Editing a minibinder against a Pantoea lipoprotein

The target is the ABC-type transport auxiliary lipoprotein component domain-containing protein from Pantoea.

Target sequence: MKKKVIILITMLLTSCNSSIQKTYYHLPLEINAKIFNKPLQHSTIWLQQILIPDYLSGSGLVYQTNDVEYVITNNNLWVNPLVQQLTQTMVCSLNKKLPEWFISDLPLFRTKKNRLNIVIKKFQGRYDGKAIISGEWILKYQNYFIKRDFNFILTQKKDGYDELVKTLALGWQKVSQQISEEVVKLNDNKLK

Starting binder: QDYAAFVLRDDGDYYYVQVRNFGGIYQIGIESDDGNLYLLFLRSPSLDLDEIRRIIRRVLRRQ

In silico complex, binder last:
């Protein structure tokens, strides 16, 4: 009787351990080769840093449930640290949007006088089906500082974390577009 | 490893190479002696340095 009960408990324990599946997400990334054949002095930007707040530093996707309450998910995760994904996608996106510029987060290129820094405040879903992408960036270009805030609130096309990730990615592309528009204006300063 | 830096010689020219791997996405920065800059992104489960050197030489020879 004790032997049969032990066998039954063991079989129940083994059958219960297979029920939860984790899902891992990456922001979409287009792979490009970029060749830049110009003197370095005015056509490079170093993406020096992207700062994220502590609540975004874990692996779980973040979802706001009311004005003060946040859920960090257990089963819907960034496959790589979010800051690395934001860095990779921003470098790729800016190089695509700015064919006359060379943007890199690699520290060993010759010039570092033009520097881009980004601070993330929010990068999350919300209870009303929206995704929030907010923060600021600062570009030091020669003797200029250009600072812009961003606060993109985008509607998810449908429910689910897959769609949240896609919507967050659209917001991040809007940030890269905003940066690229300011950088393009720097090309026009030669016309003065 | 997630980062490597090395010098590549191709057809008598020298190139300074940096490689970073973020979760199977390789970022390869290349600077030539004459100041040309290249940036490549590659998705692969793994690449060793010899494979990376071959890829770089193919890109450089297409120029």

All structures and binding effects here are computed predictions that only experiments could confirm.

1. The first candidate puts leucine in place of Asn36, a residue on the binder's fourth strand that grazes target Phe36, Asn37 and Lys38. The edit is predicted to be harmless but no help, so the starting binder remains the working design. Leucine finds no lasting contact, suggesting there is little here for it to grip.

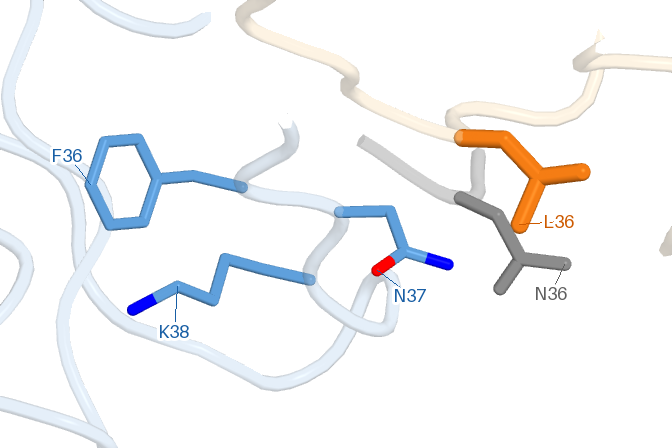
Leucine (orange) in place of Asn36 (gray), with target Phe36, Asn37 and Lys38 in blue. Here and below, any dashes link polar atoms that lie close in one sampled model; only those that persist from model to model count as bonds in the text.

2. Next comes tryptophan in place of Tyr38, a fourth-strand residue resting against target Ile35. This is expected to enhance affinity and joins the working design. Tryptophan keeps that contact, while binder Ser32 gains a backbone hydrogen bond to target Arg110 and binder Asn36 meets target Lys38. The larger ring may cover the isoleucine better.

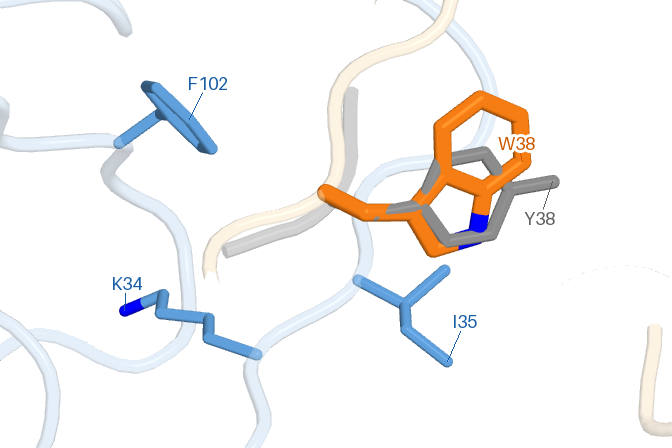
Tryptophan in place of Tyr38, with target Lys34, Ile35 and Phe102.

3. This candidate has proline in place of Leu37, which pairs its fourth-strand backbone with target Phe36 and touches target Pro39, Phe102 and Phe109. It is computed to be strongly unfavorable and is dropped. No reliable bound structure emerges. Proline lacks a backbone NH, so it probably disrupts the pairing between binder and target strands.

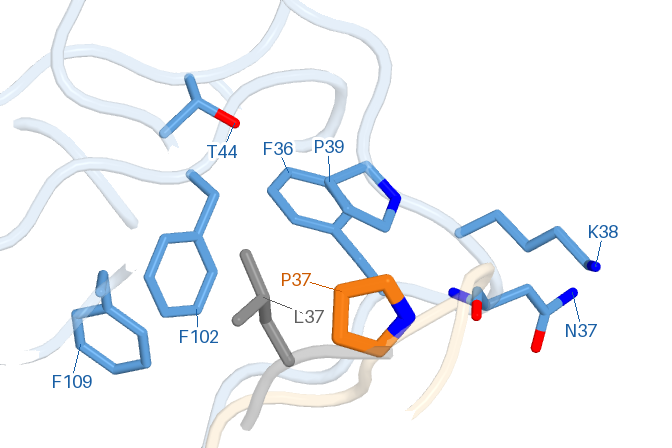
Proline in place of Leu37, overlaid on the earlier pose, with target Phe36, Pro39, Phe102 and Phe109.

4. Methionine in place of Gln18 accompanies lysine in place of Leu37. The glutamine, on the second strand, touches target Leu106 and Leu108 and hydrogen-bonds to the latter's backbone, while the leucine lies against target Phe102 and Phe109. The pair is predicted to diminish binding sharply and is discarded. The binder cannot be placed with confidence. A charge among nonpolar rings is a plausible cause, though the edits are not separated.

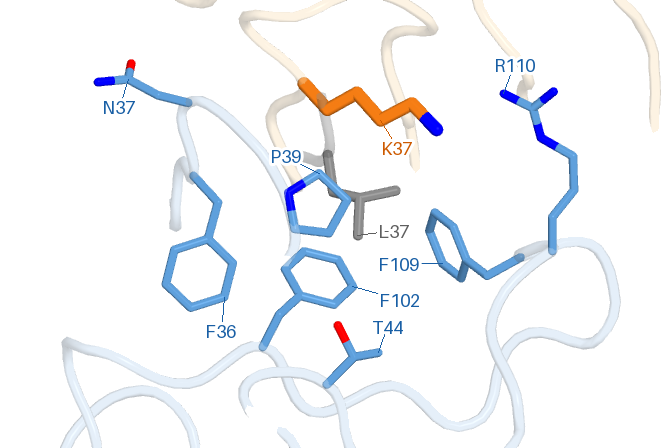
Lysine in place of Leu37, overlaid on the earlier pose, with target Pro39, Phe102 and Phe109.

5. Arginine goes in place of Leu40, a fourth-strand residue that only brushes target Ala33. The edit is expected to reduce affinity, and leucine stays. Arginine has no stable partner, and despite new contacts around target Leu106 and Pro107, binder Leu37 leaves target Phe109. The cost may therefore be indirect.

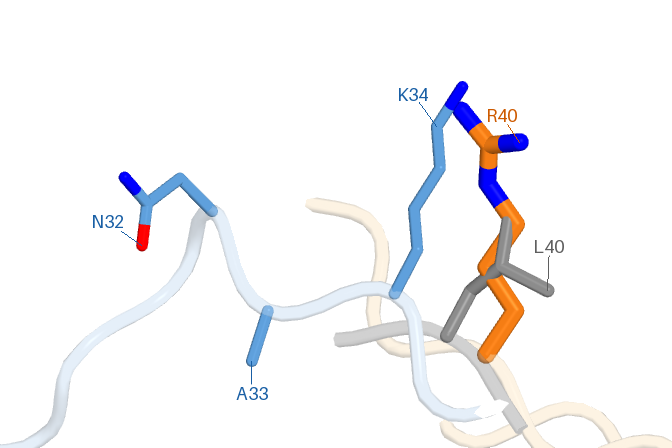
Arginine in place of Leu40, with target Asn32, Ala33 and Lys34.

6. On the same strand, phenylalanine in place of Leu40 is paired with aspartate in place of Leu42. The leucines skim target Ala33 and Ile31, respectively. This candidate is computed to be unfavorable and is set aside. Both new residues hardly reach the target, the binder shifts, and its Glu31 loses a salt bridge to target Arg110, which may explain part of the cost.

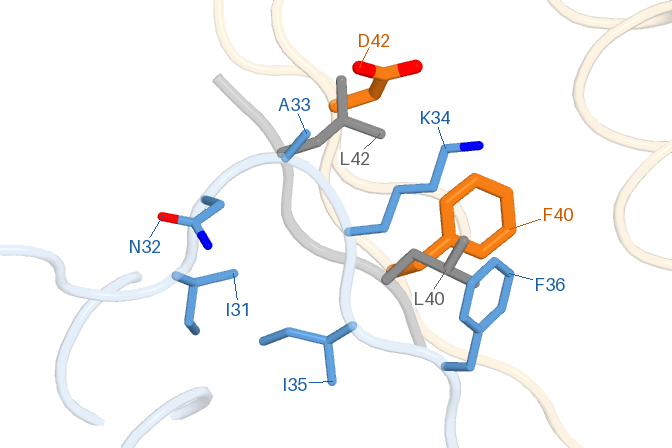
Phenylalanine in place of Leu40 and aspartate in place of Leu42, with target Ile31, Ala33, Lys34 and Phe36.

7. Here the edits are glycine in place of Phe22 and lysine in place of Leu39. The second-strand phenylalanine lies against target Gln84 and Gln88, and the fourth-strand leucine touches target Phe102 while pairing its backbone with target Lys34. The combination is predicted to be very harmful and is not kept. It yields no dependable complex, perhaps because the ring is lost, because a charge enters a nonpolar contact, or both.

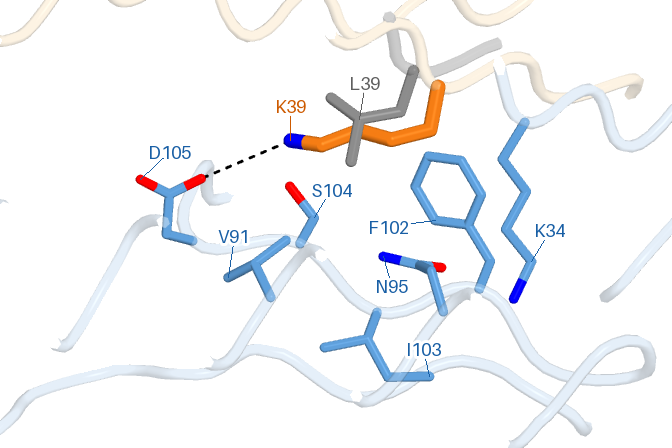
Lysine in place of Leu39, with target Lys34, Val91 and Phe102.

8. Leucine is tried in place of Gln18, whose side chain lies along target Leu106 and Leu108 and bonds to the latter's backbone. The edit is predicted to boost binding and is carried forward. Leucine cannot make that hydrogen bond, but it nestles against target Leu106, Pro107 and Leu108, and binder Tyr16 now reaches target Phe109. On this greasy patch, a nonpolar fit seems worth more than the lost bond.

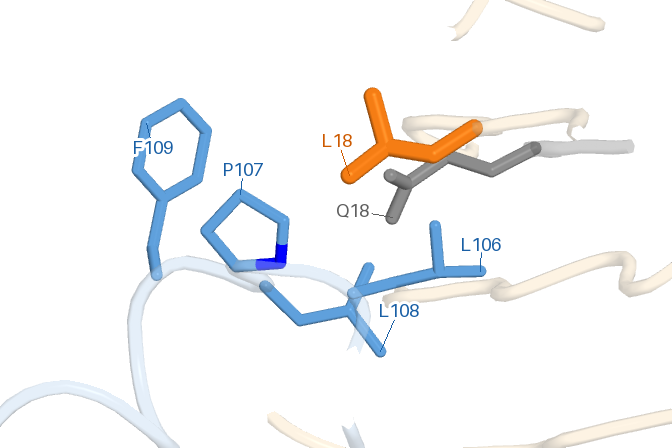
Leucine in place of Gln18, with target Leu106, Pro107, Leu108 and Phe109.

9. This candidate combines tyrosine in place of Glu31 with phenylalanine in place of Leu39. The third-strand glutamate forms a salt bridge with target Arg110 and hydrogen bonds to the nearby backbone. The leucine, now paired with target Phe36, touches target Phe102 and Ser104. Affinity is expected to be greatly reduced, so the working design stands. No trustworthy pose is found; lost charge pairing and crowding by larger rings are both possible causes.

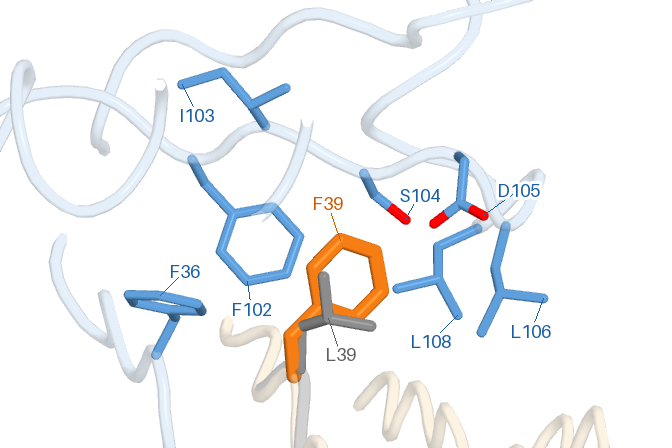
Phenylalanine in place of Leu39, overlaid on the earlier pose, with target Phe36, Phe102 and Ser104.

10. Threonine goes in place of Ile25, a third-strand residue in light contact with target Leu29, Ile31 and Gln88. The edit is computed to be neutral and is not adopted. Threonine touches and hydrogen-bonds to target Gln88, but that bond may merely replace bonds to water.

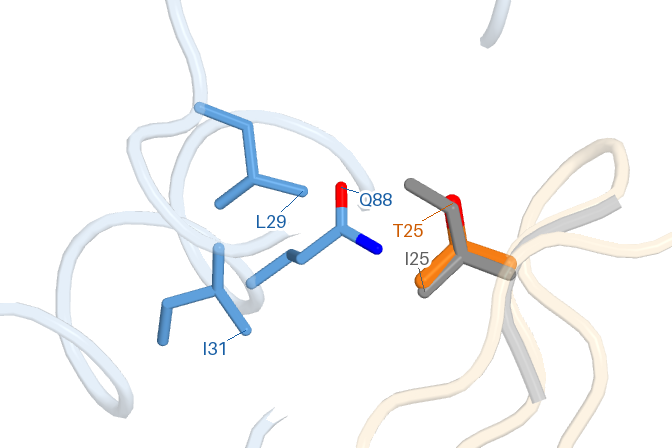
Threonine in place of Ile25, with target Leu29, Ile31 and Gln88.

11. Histidine in place of Tyr16 comes with serine in place of Gln27. The second-strand tyrosine leans on target Phe109, and the third-strand glutamine hydrogen-bonds to target Asp105. Together they are predicted to be helpful, and both enter the working design. Histidine only grazes target Leu108, serine keeps the bond to target Asp105, and binder Arg20 gains one to that residue's backbone. The shorter serine may let its neighbors settle closer, but neither edit can be credited alone.

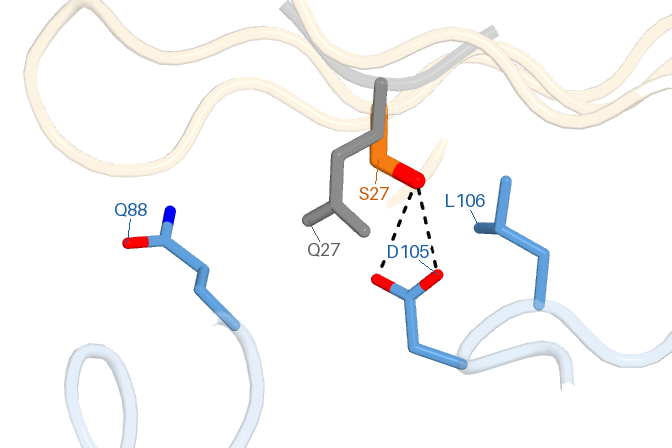
Serine in place of Gln27, with target Gln88, Asp105 and Leu106.

12. The next candidate has glycine in place of Ile28, on the third strand, and glutamine in place of Leu42. The old residues scarcely reach target Leu106 and Ala33, respectively. It is computed to be highly unfavorable and is dropped. The bound arrangement becomes uncertain, which such faint contacts do not explain. Glycine may weaken the binder's own sheet.

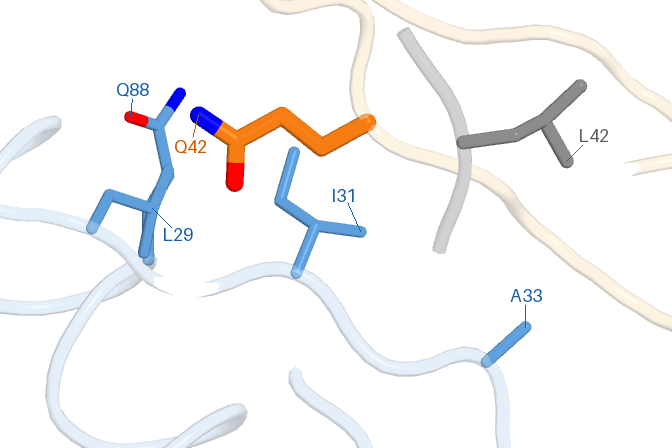
Glutamine in place of Leu42, with target Leu29, Ile31 and Ala33.

13. Methionine is tried in place of Leu40, which now rests on target Ile35. Predicted binding is about unchanged, and leucine is retained. Methionine just brushes target Lys34, and backbone bonds along the binder's fourth strand are lost. New packing elsewhere, including binder Leu37 against target Pro39, may compensate.

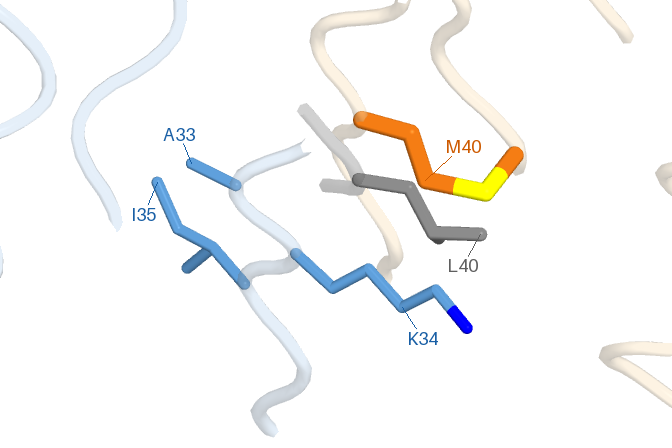
Methionine in place of Leu40, with target Ala33, Lys34 and Ile35.

14. Threonine goes in place of Asp34, a loop residue at the fringe of target Leu40 and Arg110. This is predicted to diminish binding severely and is rejected. No reliable complex forms in the model, and the old contacts offer little explanation. Aspartate often suits tight turns, so branched threonine may distort the loop leading into the fourth strand.

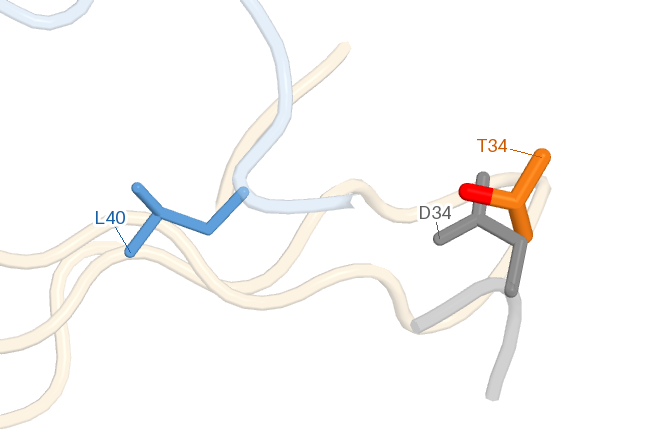
Threonine in place of Asp34, with target Leu40.

15. Asparagine in place of Leu18 is combined with glutamate in place of Gly35. The leucine covers target Leu106, Pro107 and Leu108, while the glycine opens the fourth strand and skims target Leu40 and Arg110. The pair is expected to reduce affinity greatly and is left behind. Asparagine loses target Pro107, glutamate finds no steady partner, and the binder shifts, breaking the salt bridge from its Arg20 to target Asp105. Either poorer nonpolar packing or a strained turn could be responsible.

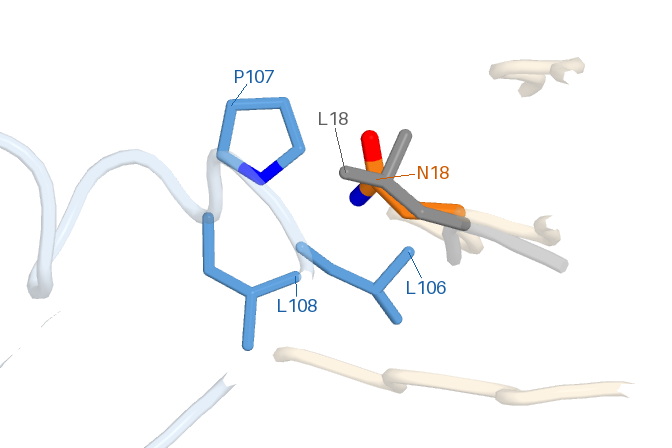
Asparagine in place of Leu18, with target Leu106, Pro107 and Leu108.

16. This candidate carries methionine in place of Phe41 and glutamate in place of Arg54. The fourth-strand phenylalanine pairs its backbone with target Lys34 and also touches target Phe36, Val91 and Cys92; the arginine, on the helix, has no lasting target contact. The edits are computed to be favorable, and both are kept. Methionine preserves the backbone bond but lies against target Ile31 and Gln88. Its flexibility may ease the fit, though the distant charge reversal could also contribute.

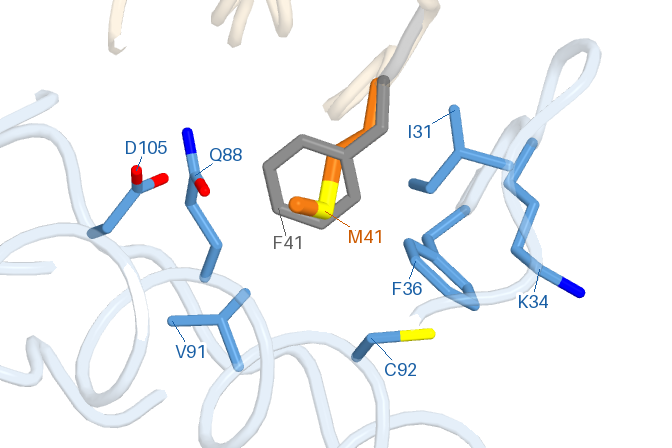
Methionine in place of Phe41, with target Ile31, Lys34, Gln88, Val91 and Cys92.

17. Glutamate in place of Leu37 accompanies proline in place of Arg43, both on the fourth strand. The leucine now pairs with target Lys38 and touches target Phe102 and Leu108, and the arginine bonds to the backbone of target Leu29. This is predicted to be very harmful, leaving the working design unchanged. Glutamate keeps the pairing but trades its packing partners for target Pro39, while proline meets target Ile31 and Ala33 without arginine's bond. Backbone pairing apparently cannot offset these losses.

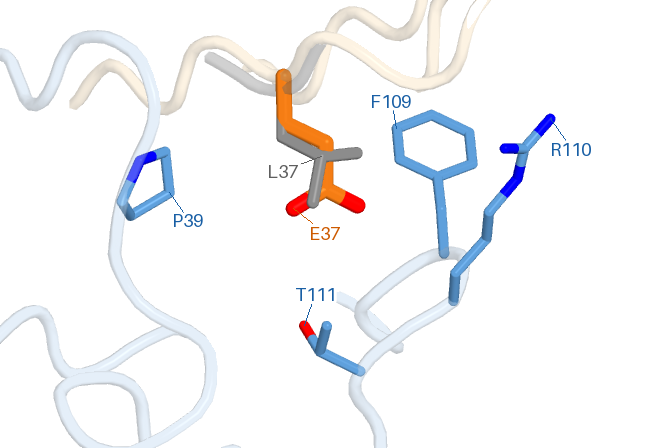
Glutamate in place of Leu37, with the old binder overlaid on the new pose and target Pro39, Phe109, Arg110 and Thr111 shown.

18. Lysine in place of Arg20 is paired with serine in place of Gly23. The second-strand arginine touches target Leu106 and holds target Asp105 by a salt bridge and a bond to its backbone; the glycine, in a loop, grazes target Asn80 and Gln84. The candidate is predicted to diminish binding and is not kept. Both new residues preserve those contacts, but binder Phe22 loses its hold on target Gln88, hinting that the loop has changed shape.

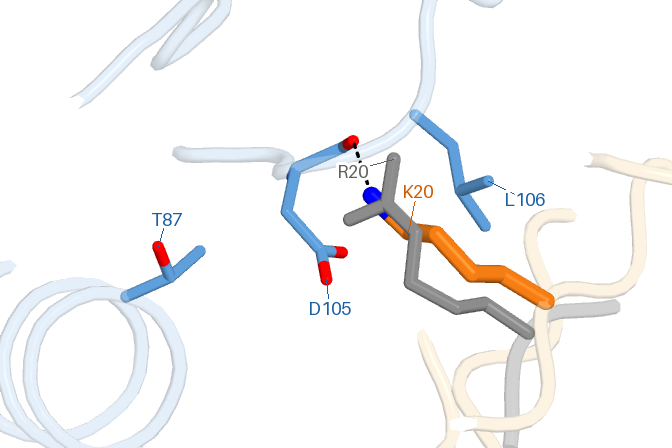
Lysine in place of Arg20, with target Thr87, Asp105 and Leu106.

The best design carries His16, Leu18, Ser27, Trp38, Met41 and Glu54. It is predicted to bind far better than the starting binder, with a confidently modelled interface.

Final binder: QDYAAFVLRDDGDYYHVLVRNFGGIYSIGIESDDGNLWLLMLRSPSLDLDEIREIIRRVLRRQ

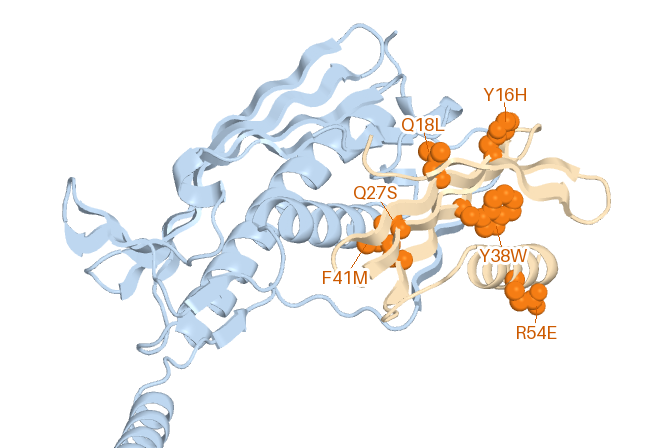
The final complex, with the target pale blue, the binder pale orange and side chains that differ from the start as orange spheres.

The predictions favor a binder whose fourth strand pairs with the target's backbone, joining binder Leu37, Leu39 and Met41 to target Lys38, Phe36 and Lys34. These positions suit nonpolar side chains, with both leucines against target Phe102, and binder position 38 suits a large aromatic ring. Leucine at binder position 18 covers target Leu106 through Leu108, and binder Phe22 rests on target Gln84 and Gln88. Polar residues fit where they have partners: binder Arg20 and Ser27 at target Asp105, and binder Glu31 at target Arg110.

In the binder, the predictions argue against proline at position 37, threonine at 34 and arginine at 40. Less certainly, because these came in paired edits, they disfavor charges at 37 or 39, asparagine at 18, glycine at 22 or 28, and replacing Gly23, Glu31 or Gly35. Residues that hardly meet the target still deserve care, since they may hold the binding sheet in shape.